Target, recombination protein RecR from Desulfosudis oleivorans: MLPYPPSIRNAISHLSRLPGIGQKTAERLAMHLLHVPDRAVHELARSLVDLKKNTRMCSVCFTLSDTPVCAICGDPDRNASLLCVVEGPTEVMAIEKTAAFKGVYHVLHGVLSPMDGIGPDDIRIRELVDRVKKGIVKEIVLATDTRVEGEATAAYLVEVLKPFPVTVTRIASGMPAGGEVRYSDPVTLKNAMEKRYAL

Starting nanobody: QVQLQESGGGLVQAGGSLRLSCAASGSISSRYDMGWYRQAPGKQRELVAHSSSDGYIDYADSVKGRFTISRDNAKNTVYLQMNSLKPEDTAVYYCNAEYRLSFFNSKNYWGQGTQVTVSS

Predicted starting complex, target first:
Amino acid sequence: MLPYPPSIRNAISHLSRLPGIGQKTAERLAMHLLHVPDRAVHELARSLVDLKKNTRMCSVCFTLSDTPVCAICGDPDRNASLLCVVEGPTEVMAIEKTAAFKGVYHVLHGVLSPMDGIGPDDIRIRELVDRVKKGIVKEIVLATDTRVEGEATAAYLVEVLKPFPVTVTRIASGMPAGGEVRYSDPVTLKNAMEKRYAL
Amino acid sequence: QVQLQESGGGLVQAGGSLRLSCAASGSISSRYDMGWYRQAPGKQRELVAHSSSDGYIDYADSVKGRFTISRDNAKNTVYLQMNSLKPEDTAVYYCNAEYRLSFFNSKNYWGQGTQVTVSS
């Protein structure tokens, strides 16, 4: 098989490193880009550069934002007394898609992991405590994942938040909607059985 | 915790080769980016070779074609094969492991360094 010219090989190589894009798909994308007007390619390239240049953390909740204060933190219709703590910015978007949550967020940007040497000073816990000290927050929902590191982080936050007059709640764990007992992972099933309720 | 120990440095004549090893005390996971850096006297520490956790490899222009970074996850070890060495390659070489926690947040672990001296 004849190799592509270096510039085409290089584009295929970089595209194929993206998650979900294999060699065959990267070839198709590169060849398509070769066909489109130069302006479209320049706009694509610029958008990728601008992604890296303009994306920052909200100064209040540390989610991804193009502005110093994100749209959620700047929204006067949000319930500022209800704070949801998440591990990362993608969890903010996942919860927002439900349209069911009316509070504001705090993004930790990680979880505690003794095995990897990740302690409280490595994630946004101090900033969370500083927000709580202001006295606006009345309820904190701990929405870290219900896996080992997420539960450990939640447990630590419970202890750190004890001195403050806030209600600390934990996102519920159980069987997912449409889930099957047979195919559920052991941790999910254990938590579901433990949190069974009377009817 | 990840602790890193470099080995394989030493004195070599120009045109020679060395292989540096970096043994990690913890598991090298899919979340660690590994790299080799060097610092010559009076200069800032600079990237030499980088191996991202997703398999992307990058080299400083000054070492391209001469140096090769590789991983052996079964042995928890990262290597730097240095060929065609030049006096300008003389420096302390450091292994780095970067644990990516989130967007804009990572933790870096550094080895103590190993001296490479290339005589003319």

In the starting complex, the nanobody's CDR3 loop does most of the work. Its Phe103 and Phe104 lie against a largely hydrophobic patch around RecR's Met57, Leu64 and Pro89, while neighbouring side chains reach RecR's His109 and the stretch from Asp116 to Asp122. CDR1 also meets RecR's Asp116, and CDR2 rests on its Arg17.

All structures and binding effects here are computed, and none has been measured. Residues are numbered sequentially along each chain, not by an antibody scheme. Mutations are always in the nanobody, and each round is compared with the working design, the best so far.

Round 1. What happens when CDR2's Gly55 goes to Asn and Tyr56 to Arg?

Prediction: Binding is essentially unchanged, and the starting nanobody remains the working design. Tyr56 lay against RecR's Arg17. The arginine extends to target Leu18 and Pro19 and hydrogen-bonds to the backbone there, while the nanobody's Asp58 gains a salt bridge to Arg17. Position 55 stays clear of the target. The added contacts bring no evident benefit.

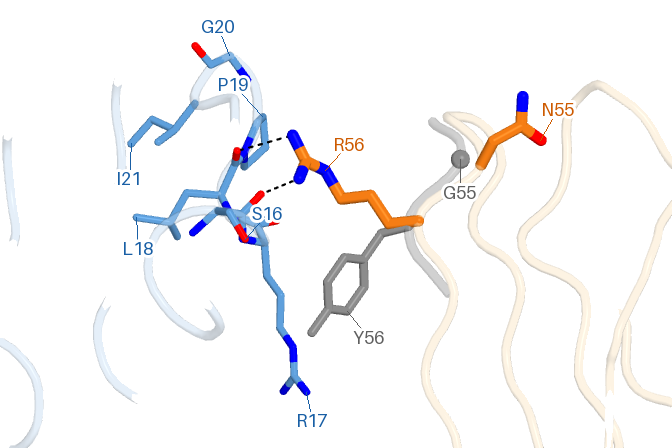
Tyr56 to Arg and Gly55 to Asn near target Ser16 to Ile21, with the old binder laid onto the new pose (old side chains gray, new orange, target residues blue). These views use one predicted model apiece and draw its polar contacts as dashes; the text counts only contacts that most of the models share.

Round 2. How does CDR3 respond to Phe104 to Tyr, Lys107 to Thr and Tyr109 to Pro?

Prediction: The variant underperforms badly in silico and is dropped. It cannot be placed reliably, so only the old contacts offer clues. Phe104 sat against RecR's Met57 and Leu64, Lys107 paired with its Asp122, and Tyr109 bonded to its Asp116 backbone. Any of these could have suffered.

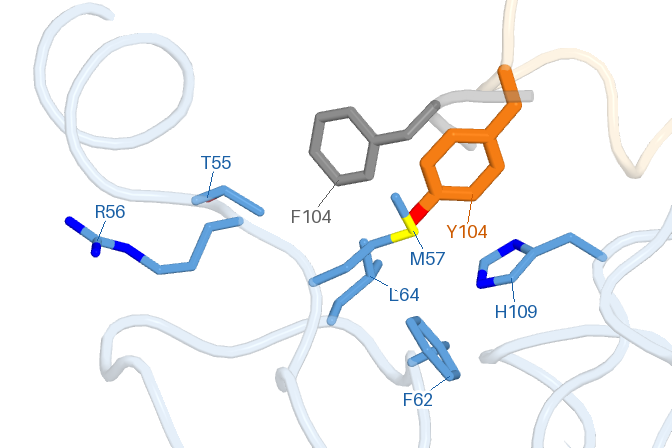
Phe104 to Tyr, with target Thr55, Arg56, Met57, Leu64 and His109.

Round 3. What follows from Tyr32 to Ala in CDR1, Tyr56 to Asn in CDR2 and Tyr99 to Val in CDR3?

Prediction: Binding is improved, and this becomes the working design. Tyr32 and Tyr99 both hydrogen-bonded to RecR's Asp116, whereas their replacements make no lasting contact. Asn56 bonds to the backbone of target Arg17, Asp58 pairs with that arginine, and Tyr109 gains a bond to target Gly117. Removing bulky rings may let the loops settle better, though no mutation can be credited alone.

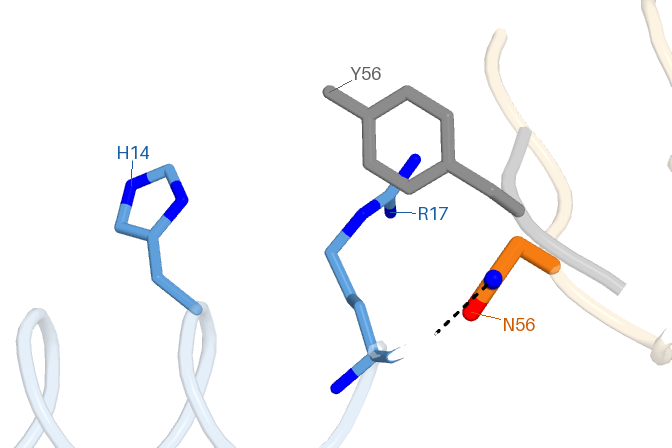
Tyr56 to Asn beside target His14 and Arg17.

Round 4. What comes of Ala32 to Arg with Asp58 to Tyr?

Prediction: The pair outperforms the working design in silico and is carried forward. Arg32 forms a salt bridge with RecR's Asp116, which the alanine did not engage. Tyr58 gives up the salt bridge to target Arg17 and only grazes it. The nanobody's Arg31 now meets target Met115, and Val99 settles against Asp116 and Ile118. Positive charge beside the aspartate is a plausible source of the gain.

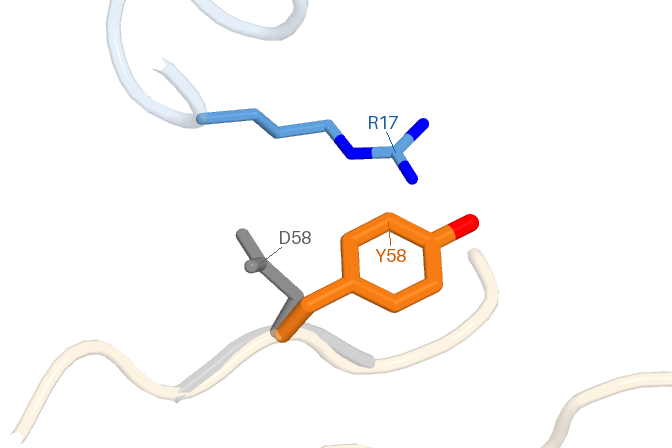
Asp58 to Tyr beside target Arg17, with the old binder laid onto the new pose.

Round 5. What is the effect of Asn56 to Lys and Phe103 to Gln?

Prediction: Binding improves, and both mutations join the working design. Asn56 had come to merely skim the target. The longer lysine lies along RecR's Ser16 and Arg17 and bonds to the backbone of Ser16 and Ile21, where carbonyl oxygens would suit its charged tip. Gln103 keeps target Pro89 but lets go of Leu64 and Thr90, so the ring appears dispensable in this combination.

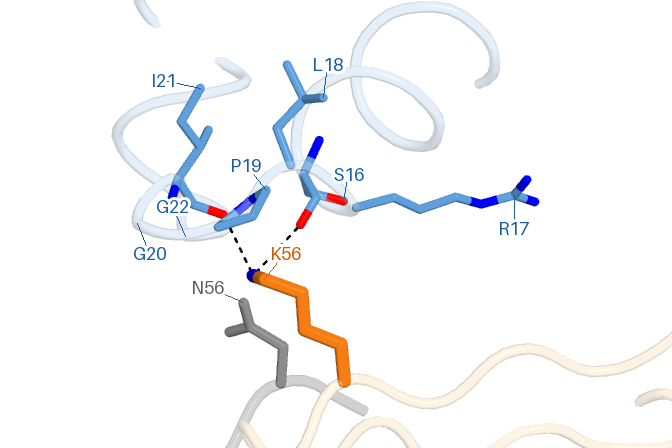
Asn56 to Lys, with target Ser16 to Gly22.

Round 6. How does the design fare with Lys107 to Arg and Tyr109 to Ser?

Prediction: Binding is greatly reduced, so neither is kept. Arg107 preserves the salt bridge to RecR's Asp122 but loses the bond to its Gly117. Ser109 is probably too short to reach the Asp116 and Gly117 backbone as tyrosine did. Arg32 also loses its salt bridge, suggesting that the disturbance spreads.

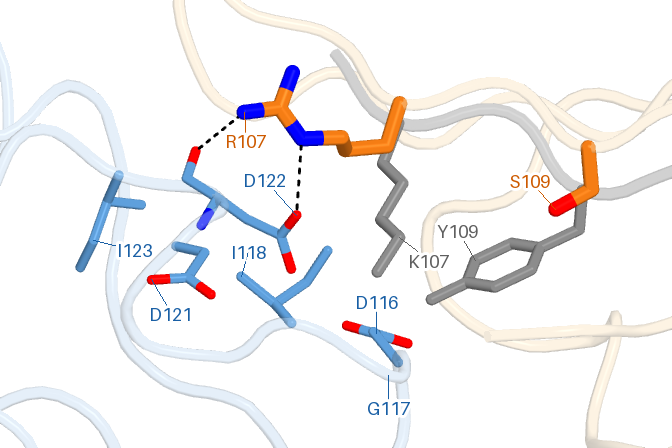
Lys107 to Arg and Tyr109 to Ser, with target Asp116, Gly117, Ile118 and Asp122.

Round 7. What about Lys56 to Tyr, Val99 to Lys and Phe104 to Gln?

Prediction: This combination falls far behind in silico and is discarded. No dependable complex emerges. It removes the lysine that bonded to RecR's backbone, puts a charge where valine met target Ile118, and makes the hydrophobic position 104 polar. Their effects cannot be separated.

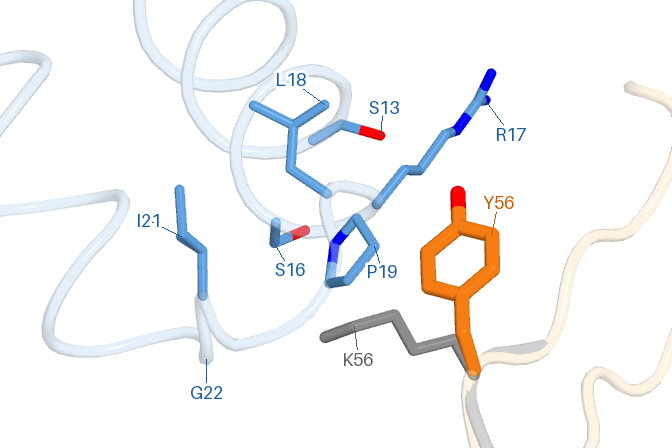
Lys56 to Tyr near target Ser16, Arg17 and Ile21, with the variant laid onto the earlier design's pose.

Round 8. What do Asp54 to Phe in CDR2 and Asn105 to Tyr in CDR3 do?

Prediction: Binding is reduced, and the working design stands. Phe54 rests on RecR's Pro19, which the aspartate only brushed. Tyr105 spreads over target Met57, His109 and Arg124 but lacks the asparagine's bonds to the His109 and Asp122 backbone. Extra surface apparently does not compensate for those bonds.

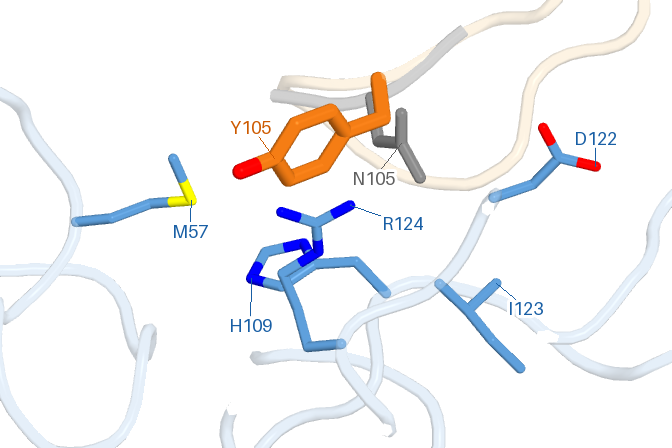
Asn105 to Tyr, with target Met57, His109, Asp122 and Arg124.

Round 9. Where do Arg32 to Phe, Lys56 to Asn and Gln103 to Val lead?

Prediction: The variant underperforms in silico and is set aside. Phe32 touches RecR's Asp116 but cannot pair with its charge. Asn56 bonds to the target's Arg17 backbone instead of Ser16 and Ile21, and Val103 moves from target Pro89 to Leu64. Losing the two positive side chains may explain the decline.

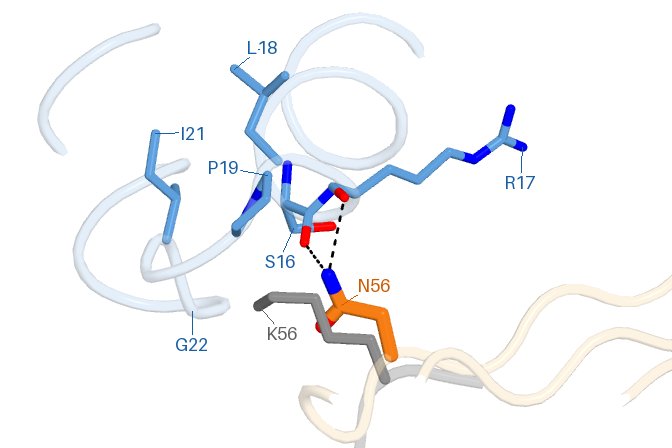
Lys56 to Asn, with target Ser16, Arg17 and Ile21.

Round 10. What results from Val99 to Tyr together with Gln103 to Val?

Prediction: Binding drops sharply, and the mutations are not retained. Tyr99 meets RecR's Asp116 and Ile118 as valine did, while Val103 adds contact with target Leu64 and a backbone bond to His109. However, Arg31 leaves target Met115 and Tyr109 loses its bond to Gly117. The larger ring may crowd its neighbours.

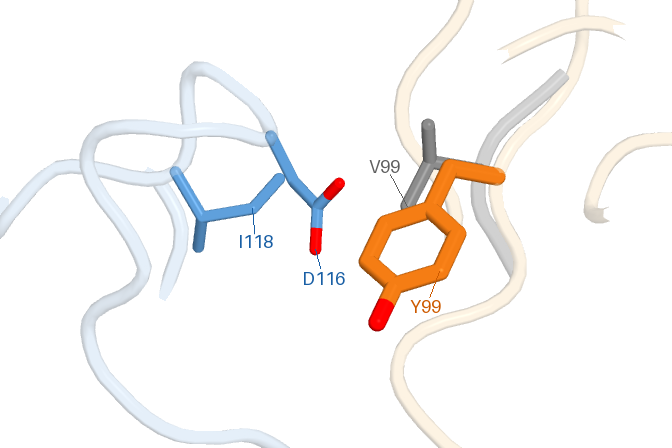
Val99 to Tyr beside target Asp116 and Ile118.

Round 11. How do Ser27 to Gly in CDR1, Asp54 to Arg and Lys107 to Leu play out?

Prediction: Binding is much reduced, leaving the working design in place. Positions 27 and 54 have little or no target contact before or after. Leu107 still touches RecR's Asp122 but forfeits the salt bridge, the bond to Gly117 and the contact with Ile118, making it the likeliest cause.

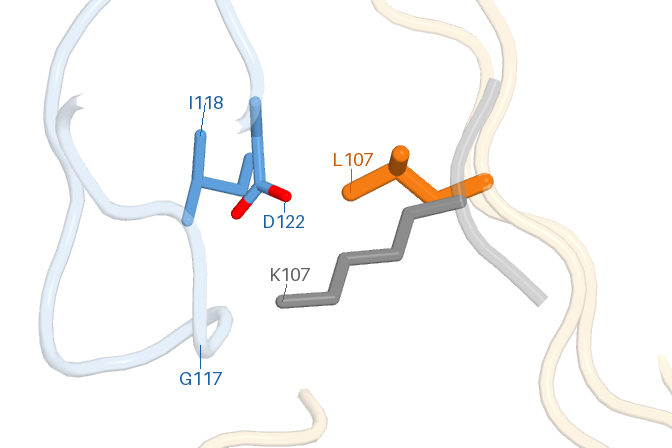
Lys107 to Leu, with target Gly117, Ile118 and Asp122.

Round 12. What happens with Tyr58 to Ile, Leu101 to Ile and Ser102 to Trp?

Prediction: The variant underperforms by a wide margin in silico and is dropped. Ile58 and Ile101 keep their predecessors' contacts with RecR's Arg17 and Ile118, respectively. Trp102 trades serine's hydrogen bond to target His109 for broad contact stretching to Glu87 and Gly88. Its bulk may shift the nanobody, since CDR1 and CDR2 lose contacts too.

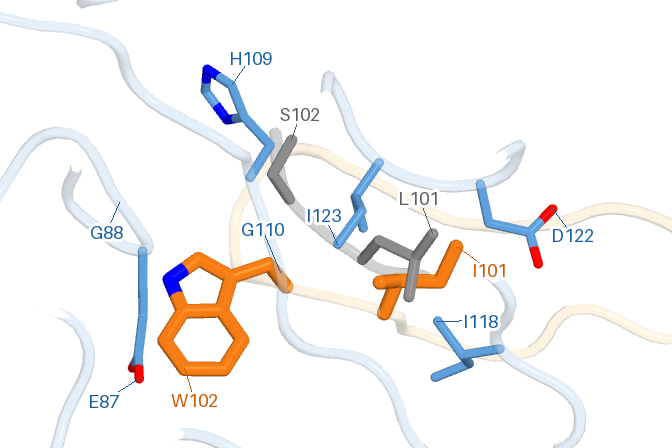
Ser102 to Trp and Leu101 to Ile, with target Glu87, Gly88, His109, Gly110 and Ile118.

Round 13. What follows from Lys56 to Gly, Lys107 to Arg and Tyr109 to Val?

Prediction: A large loss in binding rules this variant out. Arg107 reproduces most of the lysine's interactions, including those with RecR's Gly117 and Asp122. Gly56 and Val109 both disengage, so the missing bonds to the target backbone are the more probable explanation.

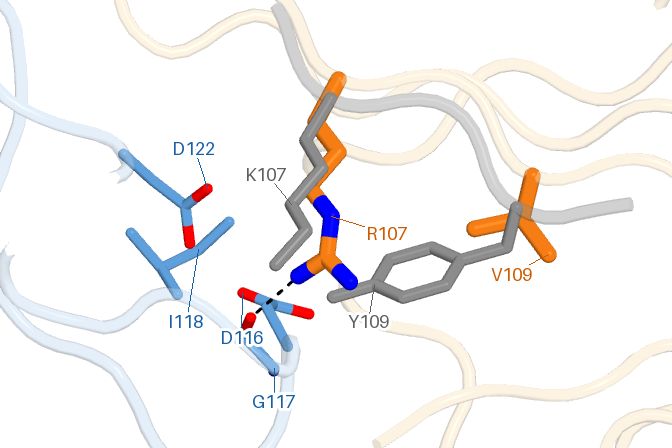
Lys107 to Arg and Tyr109 to Val, with target Asp116, Gly117, Ile118 and Asp122.

Round 14. What is the effect of Leu101 to Thr with Tyr109 to Lys?

Prediction: Binding is strongly reduced, and neither is adopted. Thr101 stays against RecR's Ile118 and adds a bond to its His109 backbone. Lys109 finds no stable partner, despite the acidic target Asp116 nearby, and Arg32 loses its salt bridge. Tyrosine's shape and hydroxyl seem to matter more here than charge.

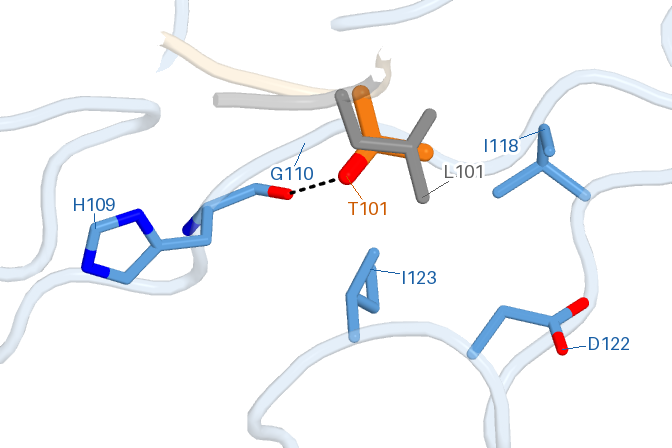
Leu101 to Thr, with target His109, Gly110 and Ile118.

Round 15. What comes of Arg32 to Ile and Leu101 to Gly?

Prediction: The pair does far worse in silico and is discarded. Its position on RecR is too uncertain to interpret. Isoleucine cannot replace the salt bridge to target Asp116, and glycine has no side chain to cover target Ile118, so either could contribute.

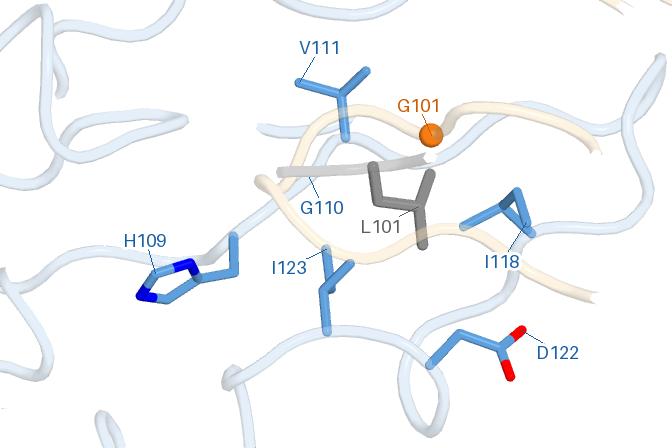
Leu101 to Gly near target His109, Gly110 and Ile118, with the variant laid onto the earlier design's pose.

Round 16. How does the design respond to Arg31 to Tyr and Tyr58 to Arg?

Prediction: Binding is reduced, so the working design stays. Arg31 lay on RecR's Met115 and paired with its Asp116, while Tyr58 had settled against its Arg17. Neither replacement holds a contact. The salt bridge is gone, and Arg58 may be repelled by the target's arginine.

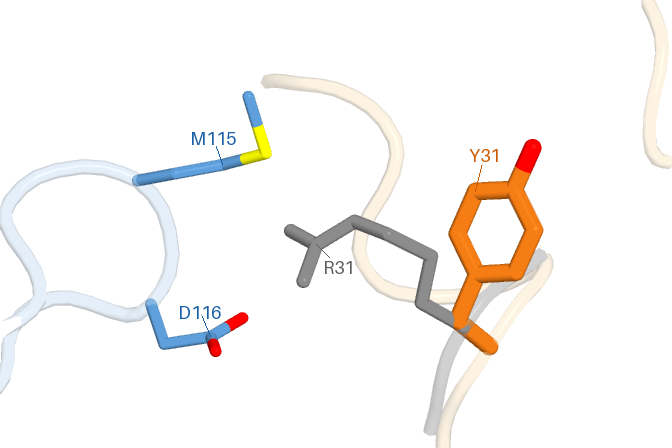
Arg31 to Tyr beside target Met115 and Asp116.

Round 17. What about Ser102 to Tyr with Tyr109 to Arg?

Prediction: The variant underperforms severely in silico and is not kept. No trustworthy binding arrangement is found. As in round 12, a large ring replaces the serine beside RecR's His109, and the tyrosine that bonded to the target backbone is also gone. Either could be responsible.

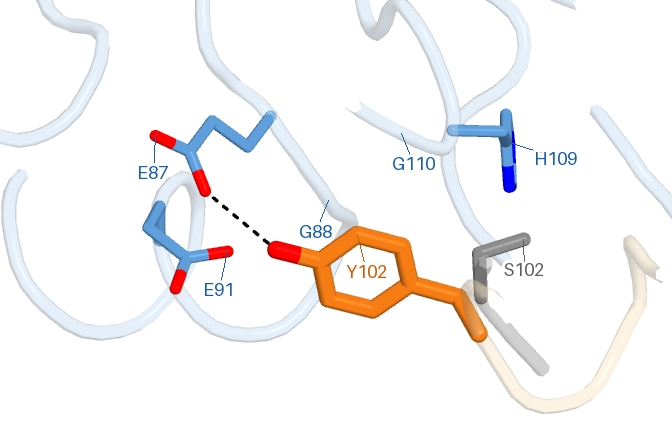
Ser102 to Tyr, with target Glu87, Gly88, Glu91, His109 and Gly110.

Round 18. What do Tyr58 to Asp and Gln103 to Val do together?

Prediction: Binding is about the same, and the working design is retained. Asp58 exchanges the ring's contact with RecR's Arg17 for a salt bridge. Val103 only skims target Leu64 and Pro89, where glutamine lay against the proline. Unless their effects cancel, both positions are tolerant, which points toward the other mutations in rounds 4, 9 and 10.

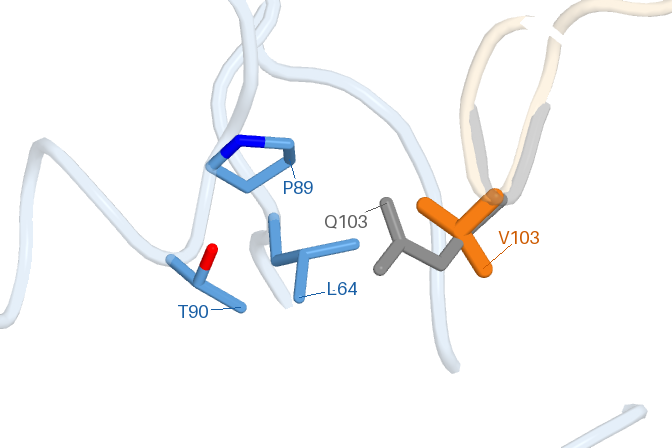
Gln103 to Val, with target Leu64, Pro89 and Thr90.

The best design overall comes from round 5. It far outperforms the start in silico, with a confidently modelled interface, and carries Tyr32 to Arg, Tyr56 to Lys, Asp58 to Tyr, Tyr99 to Val and Phe103 to Gln.

Final nanobody: QVQLQESGGGLVQAGGSLRLSCAASGSISSRRDMGWYRQAPGKQRELVAHSSSDGKIYYADSVKGRFTISRDNAKNTVYLQMNSLKPEDTAVYYCNAEVRLSQFNSKNYWGQGTQVTVSS

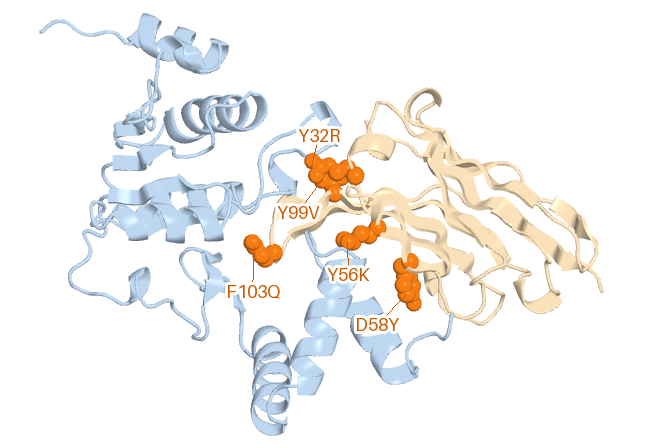
The whole final complex, with RecR pale blue, the nanobody pale orange and side chains that differ from the start as orange spheres.

What does RecR want from a binder? Because mutations always came in groups, these preferences are inferences. The predictions favor positive charge facing the target's acidic residues: Arg31 and Arg32 at Asp116, and Lys107 at Asp122. They also favor side chains that reach the target backbone: Lys56 at Ser16 and Ile21, Asn105 at His109 and Asp122, and Tyr109 at Asp116 and Gly117. Every variant lacking that tyrosine does far worse in silico.

For shape, the predictions favor compact Val99 and hydrophobic Leu101 against target Ile118, small polar Ser102 at His109, and Phe104 on the Met57 and Leu64 patch. Nanobody positions 58 and 103 allow more choice. They disfavor bulky rings at 99, 102 and 105, uncharged replacements at 31, 32 and 107, and a positive charge at 58 facing the target's Arg17.